Mutating a minibinder against a DUF3127 domain-containing protein

The target was a DUF3127 domain-containing protein from the Chryseobacterium group, and the sequence used may represent one domain of it. Its binding site consisted mostly of β-strands, with a loop at one edge.

Target sequence: MKLKATIVDETSPDHNSVIVSFEGDKNKKHFEIKCDFNPYVHKMRKWDSWEFSITWDSEIYTDKKTGEKSYFTYLICQRAVEINSPYGKKD

Starting minibinder, 71 residues: SVERVLRELEGYGILSSRQVASARRAYYSYRAYLRRHAGSDDPEVRRVRRANRTFLAFLEVLLSIARLQAS

Co-folded model of the target and the binder:
């Protein structure tokens, strides 16, 4: 699904996570999105507005002490398209 | 309830039947785990609880967006 969001924290060359607030969220909650690309390399900056192609996935996490399994569902993004930037130019 | 949220999101066309099934599976897996660990303050259990709340919050955001577009 495609969702519009504003980036609310700095992106980093060291990881593929981006923190956003979704357009239409009255509570303005912050969500981590794990990208399969590097958002910093793609010049995704704090306060930019982007359209994210979002889905979710689940990982099985096994506790090494007990062998018990837990499930972590997280948001993932495979593609994003810039809508607006307060910076004007990215060159 | 989660079932009502998922049914509404499917009704709006936001989630497909496959996505609804995936979200339902994820939710009930978390719920079973949290029930087995009710009352625990273990850091691992807290992480699972937080992840479940975040996913539910995302579904509520989707529903809010769908309702705004429909109004």
């Amino acid at each position: 699904m495609k969702l519009k969001a504003t980036i609310v924290d700095e992106t980093s060359p060291d990881h593929n996570s981006v923190i956003v607030s979704f357009e239409g969220d009255k509570n303005k909650k912050h969500f981590e999105i794990k990208c399969d690309f590097n958002p910093y390399v793609h010049k995704m900056r704090k306060w930019d507005s982007w359209e994210f192609s979002i889905t979710w996935d689940s990982e099985i996490y096994t506790d090494k002490k007990t062998g018990e399994k837990s499930y972590f569902t997280y948001l993932i993004c495979q593609r994003a398209v810039e809508i607006n930037s307060p910076y004007g130019k990215k060159d | 309830s989660v079932e009502r949220v998922l049914r509404e999101l499917e009704g709006y066309g936001i989630l497909s039947s496959r996505q609804v099934a995936s979200a339902r599976r994820a939710y009930y897996s978390y719920r079973a785990y949290l029930r087995r660990h009710a009352g625990s303050d273990d850091p691992e259990v807290r992480r699972v609880r937080r992840a479940n709340r975040t996913f539910l919050a995302f579904l509520e955001v989707l529903l809010s967006i769908a309702r705004l577009q429909a109004s």

All structures and binding outcomes described here were computed predictions, not measurements.

The binder met the target mainly through its second and third helices. Helix 2 ran past target W56 and the strand from E68 to T73. Helix 3 reached from target Y61 and F72 to a hydrophobic patch around L3, F22, F31 and L75. Each mutant was made from, and compared with, the best design so far, called the template.

The L15F mutant was predicted to bind less strongly than the template, here the starting design. Binder L15, in the loop before helix 2, had rested against target W56. With phenylalanine there, the binder could not be placed reliably on the target. The rigid ring may have fitted poorly where leucine sat, and L15 was kept.

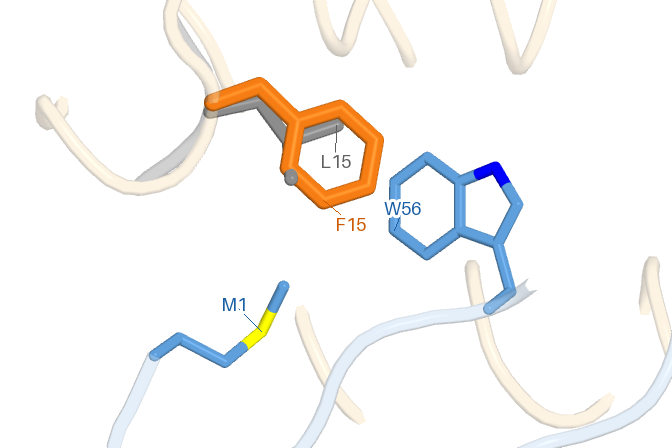
L15F laid onto the template's pose near target M1 and W56, with the old side chain in gray, the new one in orange and target residues in blue. Dashes in these pictures mark polar contacts in a single prediction; a bond that most other predictions lack is treated as absent in the text.

Bearing S22Y/A23I, the binder was predicted to bind far less strongly. In helix 2, S22 had made a hydrogen bond to target W56, while A23 had only grazed it. The mutant gave no dependable model of the complex. Crowding beside the tryptophan was a plausible cause, but the effects of the two mutations could not be separated, and neither was kept.

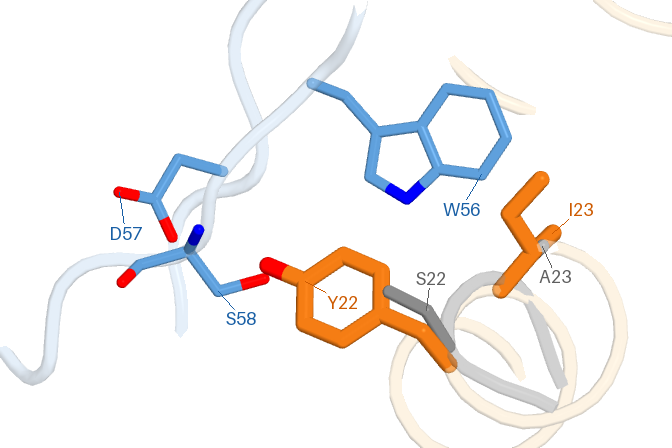
S22Y/A23I laid onto the template's pose, with target W56, D57 and S58.

In the H37R mutant, the binder's modelled hold on the target was essentially unchanged. H37 in helix 2 had scarcely reached target E68, whereas arginine formed salt bridges with target D63 and E68. Surface salt bridges often gain little because the charges were already well solvated by water, which may have applied here. The template kept its histidine.

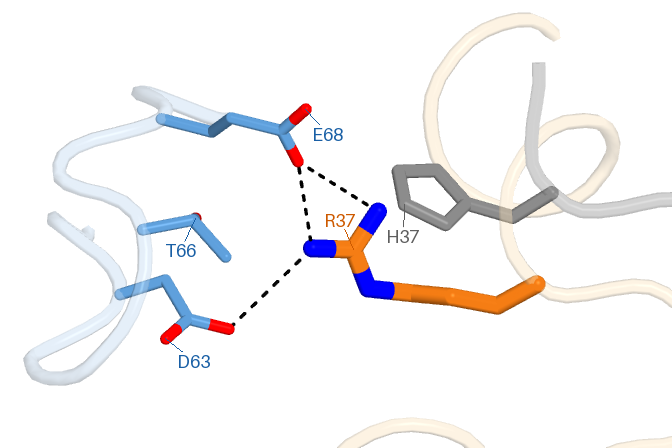
H37R with target D63, T66 and E68.

Predicted affinity after Y30E stood far above that of the template. Y30 in helix 2 had lain against target Y71, F72 and T73, hydrogen bonding to the backbone of Y71 and to both the backbone and side chain of T73. Glutamate kept the bonds to T73 and some contact with Y71, and binder A26 now met T73 as well. Elsewhere, binder V48 lost contact with target F72, and binder F58 with target W56.

A gain despite these losses was not fully explained by the contacts. One reading was that a carboxylate, a strong hydrogen bond acceptor, suited this strand better than a bulky phenol. Y30E was carried forward.

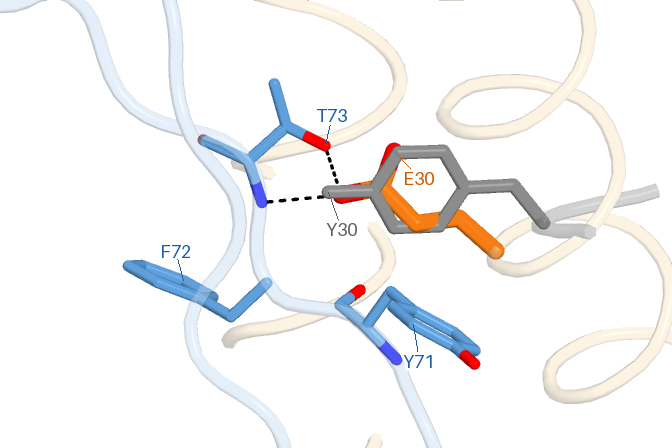
Y30E with target Y71, F72 and T73.

With F58Y, the binder appeared to bind less tightly in the prediction. F58 in helix 3 had nestled among target L3, F22, F31, I54 and L75, and tyrosine touched the same residues. Its hydroxyl was probably costly to bury in such nonpolar surroundings. The hydrogen bond from binder S22 to target W56 also disappeared, and F58 was retained.

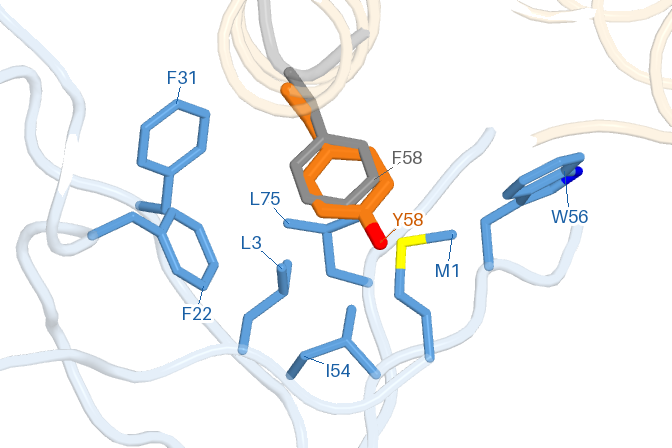
F58Y among target residues including L3, F22, F31, I54 and L75.

The S29F mutant seemed, as modelled, to bind about as strongly as the template. S29 in helix 2 had touched target Y71, and phenylalanine extended the contact to S70. Covering more of this strand with an aromatic ring brought no evident benefit, so the mutation was set aside.

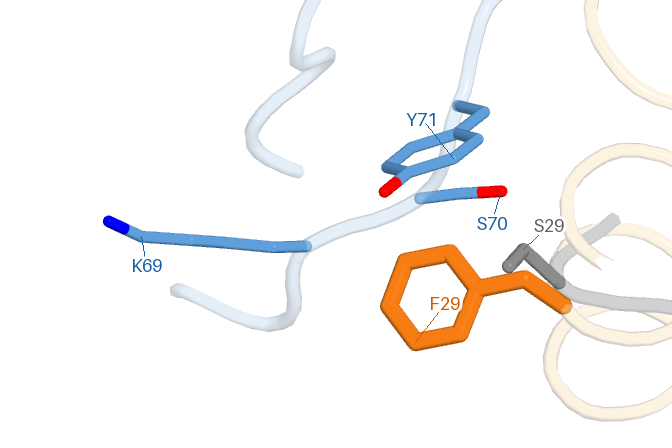
S29F with target K69, S70 and Y71.

Bearing S29R, the binder was predicted to bind more strongly. Arginine, like serine, lay against target Y71. Elsewhere, binder Y33 and H37 settled against target E68 and binder V48 regained target F72, while binder A26 and A51 lost their contacts with T73 and F72, respectively. Since phenylalanine had made no difference, size alone was an unlikely explanation. A flexible, positively charged side chain may have been a better partner for the tyrosine ring. S29R joined Y30E in the template.

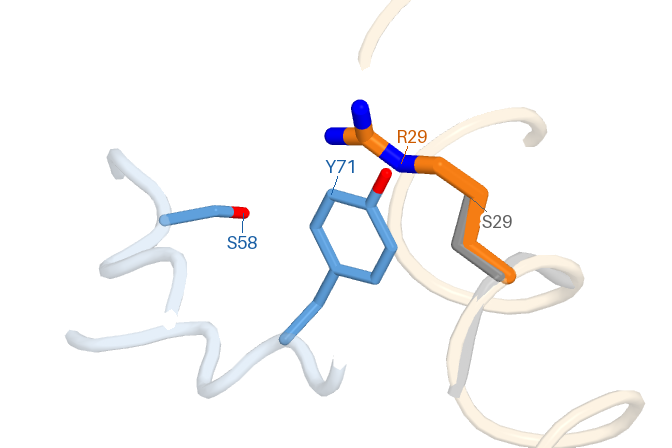
S29R with target S58 and Y71.

In the A23K mutant, the binder's predicted hold was far weaker. A23 in helix 2 had sat against target W56. Lysine kept that contact and added a hydrogen bond to the W56 backbone, but binder S22 and H37 lost their hydrogen bonds to target W56 and E68, respectively. The long side chain may have shifted the seating of the helix, at a cost greater than the new bond repaid. A23 stayed.

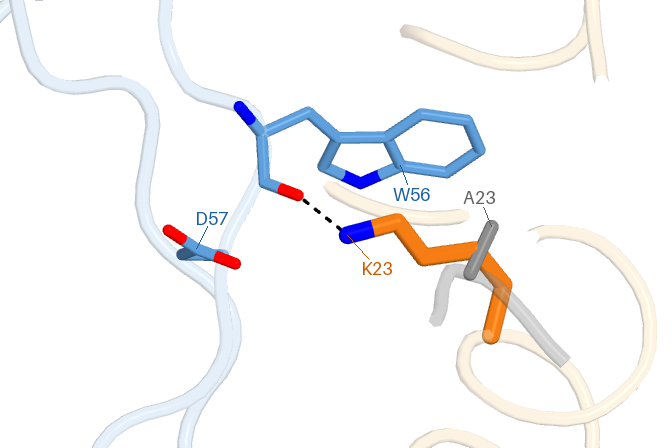
A23K with target W56 and D57.

Computed affinity after L15V/I65Y stood far below that of the template. In the binder's loop, position 15 exchanged contact with target W56 for M1. In helix 3, position 65 went from target G24 to L3, and binder L68 also lost G24. Drawing away from either the tryptophan or the target's loop could have been responsible, and the pair was dropped.

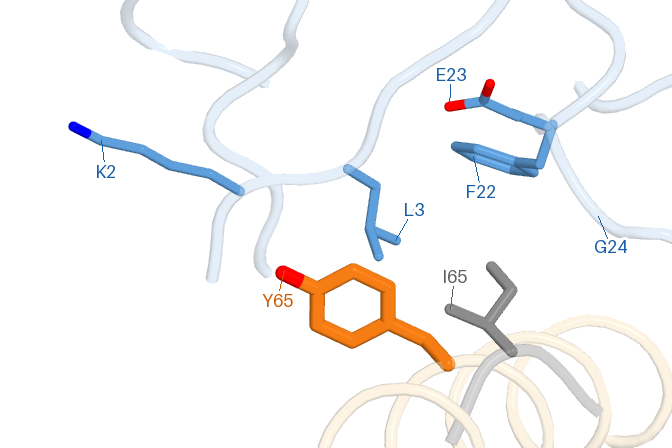
The I65Y mutation with target K2, L3, F22, E23 and G24.

With V61A, the modelled binder appeared to bind about as tightly as before. V61 in helix 3 had touched target F22, D25 and F31. Alanine gave up F22, while binder A51 gained target F72 and binder I65 gained target E23. The position evidently tolerated a smaller side chain, but the template was left as it was.

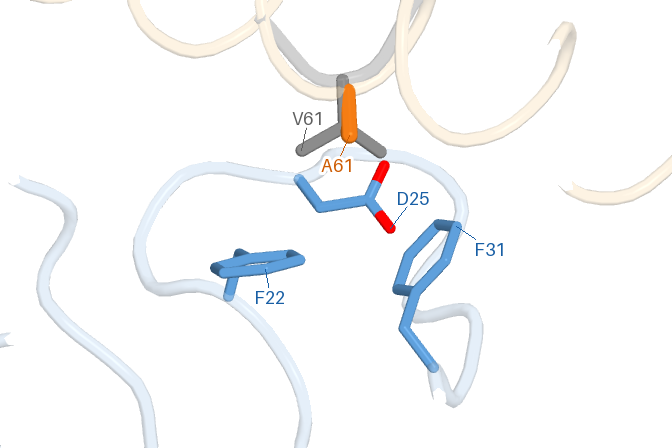
V61A with target F22, D25 and F31.

The Q19E mutant was predicted to bind about as strongly as the template. Both glutamine and glutamate at this helix 2 position only skimmed target W56. A change of charge with little change of shape apparently mattered little at the rim of the interface, and Q19 remained.

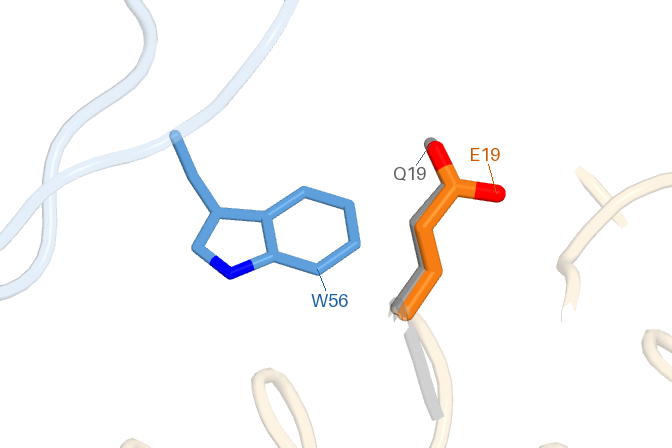
Q19E with target W56.

Bearing Q19V, the binder was expected to bind less strongly. Valine made fuller contact with target W56 than glutamine had, but binder L15 moved from W56 to target M1, and binder S22 lost its hydrogen bond to W56. The branched side chain may have gained its contact at the expense of more useful ones, and valine is also less favorable in a helix. It was not adopted.

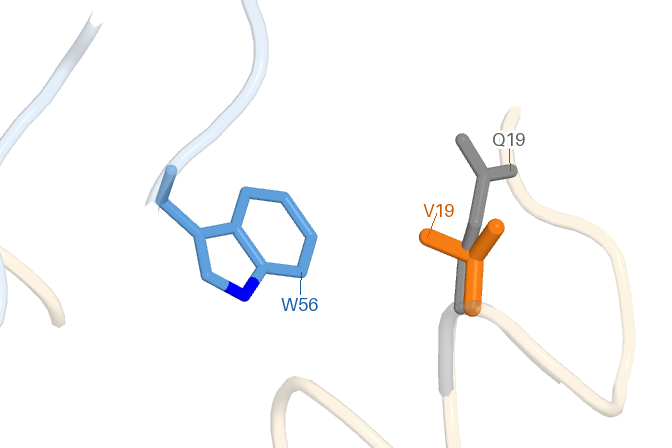
Q19V with target W56.

In the V48W mutant, the computed hold on the target was far weaker. V48 in helix 3 had rested against target F72, and tryptophan spread across S70, Y71 and F72. Meanwhile, in helix 2, E30 lost contact with target Y71, Y33 lost contact with target E68, and H37 lost its hydrogen bond to E68. The large ring may have wedged the neighboring helix away from the strand, and V48 was kept.

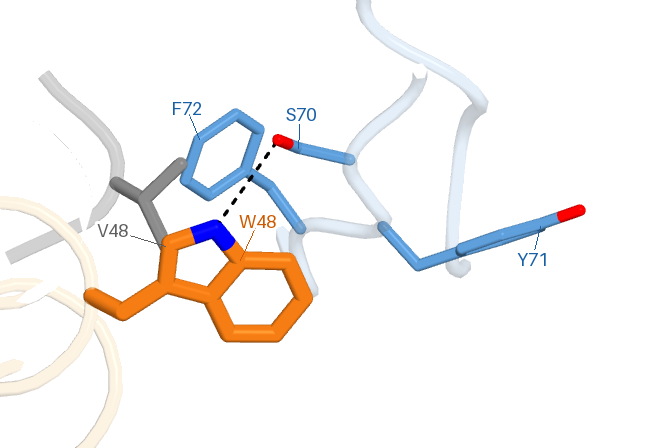
V48W with target S70, Y71 and F72.

Predicted affinity after V48T stood roughly level with that of the template. Threonine lost valine's contact with target F72 and only brushed S70 and Y71, while binder A51 came into contact with F72. Alongside V48W, this suggested that modest size mattered more here than the contact itself. The template did not change.

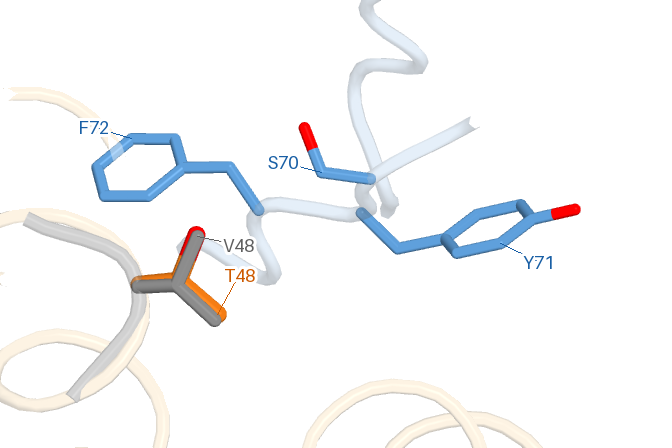
V48T with target S70, Y71 and F72.

With F58L/L62W, the binder was predicted to bind far less tightly. In helix 3, F58 had filled the target's hydrophobic patch and L62 had covered target M1 and L3. No trustworthy arrangement of the complex emerged for the mutant. Leucine may have left a gap, or tryptophan may have lacked room, but neither was tested alone and neither was kept.

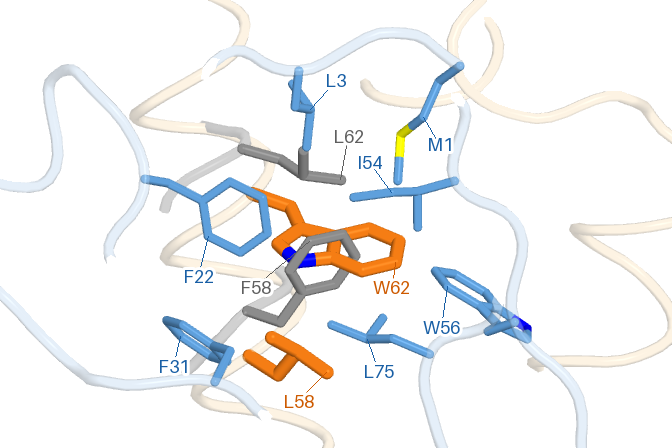
F58L/L62W with target residues including M1, L3, F22, F31 and W56.

The F55H/L62M mutant seemed, by computation, to bind far less strongly than the template. Binder F55 in helix 3 had lain against target W56 and T73, and L62 against target M1 and L3. The mutant's position on the target was too uncertain for new contacts to be read. Histidine is more polar than phenylalanine and might have suited this surface poorly, although methionine could also have contributed. Both were discarded.

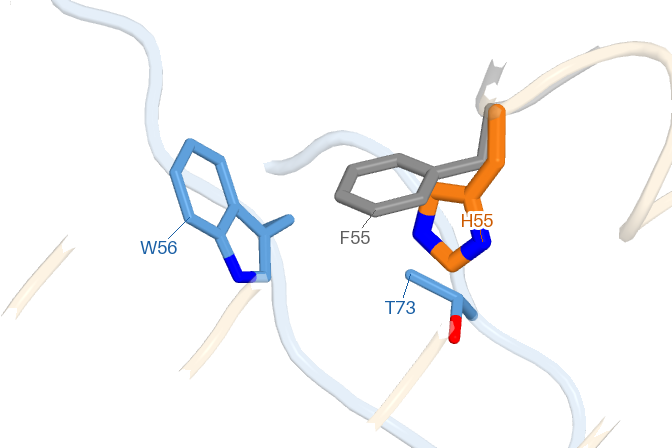
The F55H mutation laid onto the template's pose, with target W56 and T73.

Bearing E44I/V61A, the binder was predicted to bind more strongly. E44 in helix 3 had hydrogen bonded to target S70 and touched F72. Isoleucine gave up that bond and lay against both Y61 and F72, while A61 again kept target D25 and F31 but not F22. Binder R47 gained a salt bridge to target E59, binder L15 and A51 reached target M1 and F72, respectively, and binder E30 lost target Y71.

V61A alone had been neutral on the same template, so the gain probably came from E44I, by itself or in combination. A nonpolar side chain plausibly suited the target's aromatic rings better than a carboxylate. Both mutations entered the template.

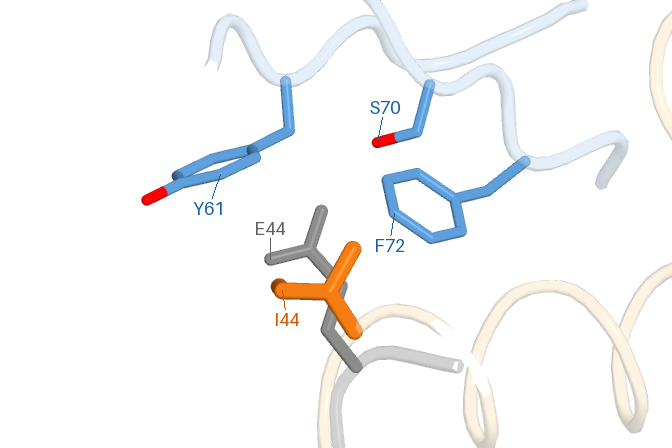
The E44I mutation with target Y61, S70 and F72.

In the L15M mutant, the binder's predicted hold was about the same. The loop leucine had touched target M1 and W56, and methionine retained W56. A flexible side chain of similar size may have been easier to accommodate than the phenylalanine tried earlier. L15 stayed in the template.

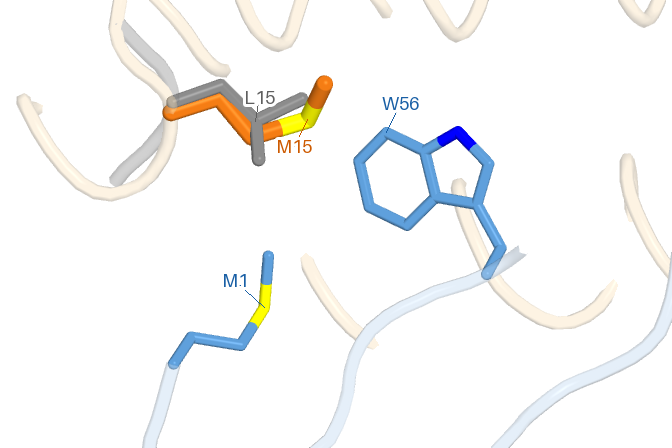
L15M with target M1 and W56.

Computed affinity after E10R stood about level with that of the template. Neither residue at this helix 1 position made persistent contact with the target, which probably explained why reversing the charge had so little effect. The mutation was not kept.

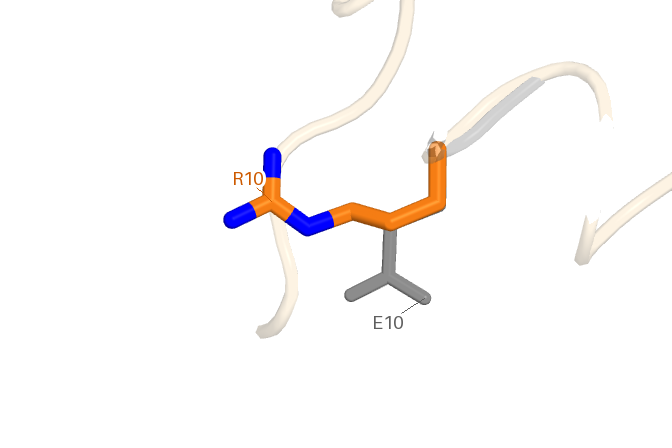
E10R, with no target residue close enough to be drawn.

The best design overall carried S29R/Y30E/E44I/V61A. It was predicted to bind far more strongly than the starting design, and its interface was modelled with confidence.

Final sequence: SVERVLRELEGYGILSSRQVASARRAYYRERAYLRRHAGSDDPIVRRVRRANRTFLAFLEALLSIARLQAS

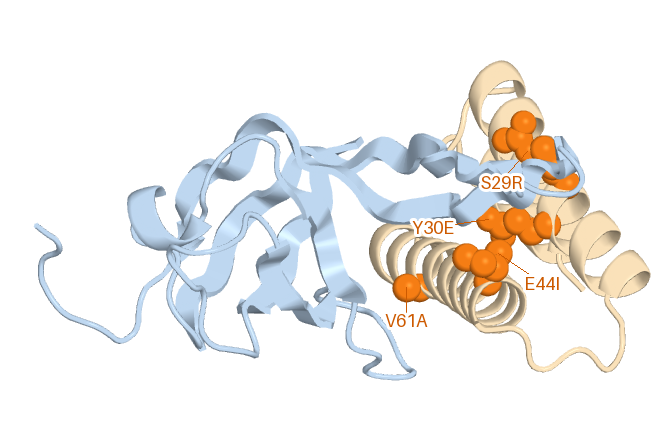
The final complex, with the target in pale blue, the binder in pale orange and the side chains that differ from the start as orange spheres.

Against this target, the predictions favored a hydrophobic face on helix 3: F58 in the patch around target L3, F22 and F31, flanked by binder F55 and L62, with I44 against target Y61 and F72. On helix 2 they favored polar side chains, namely E30 hydrogen bonding to target T73, and R29 lying against target Y71 and, in the final model, hydrogen bonding to S58. Around target W56 they favored leucine or methionine at binder position 15, glutamine or glutamate at 19, and the small S22 and A23.

The predictions disfavored bulky replacements beside target W56, valine at binder position 19, tryptophan at 48 and a hydroxyl on the ring at 58. Extra salt bridges from position 37 offered no predicted advantage, and a new contact was often a poor trade when neighboring residues lost their hydrogen bonds to the target.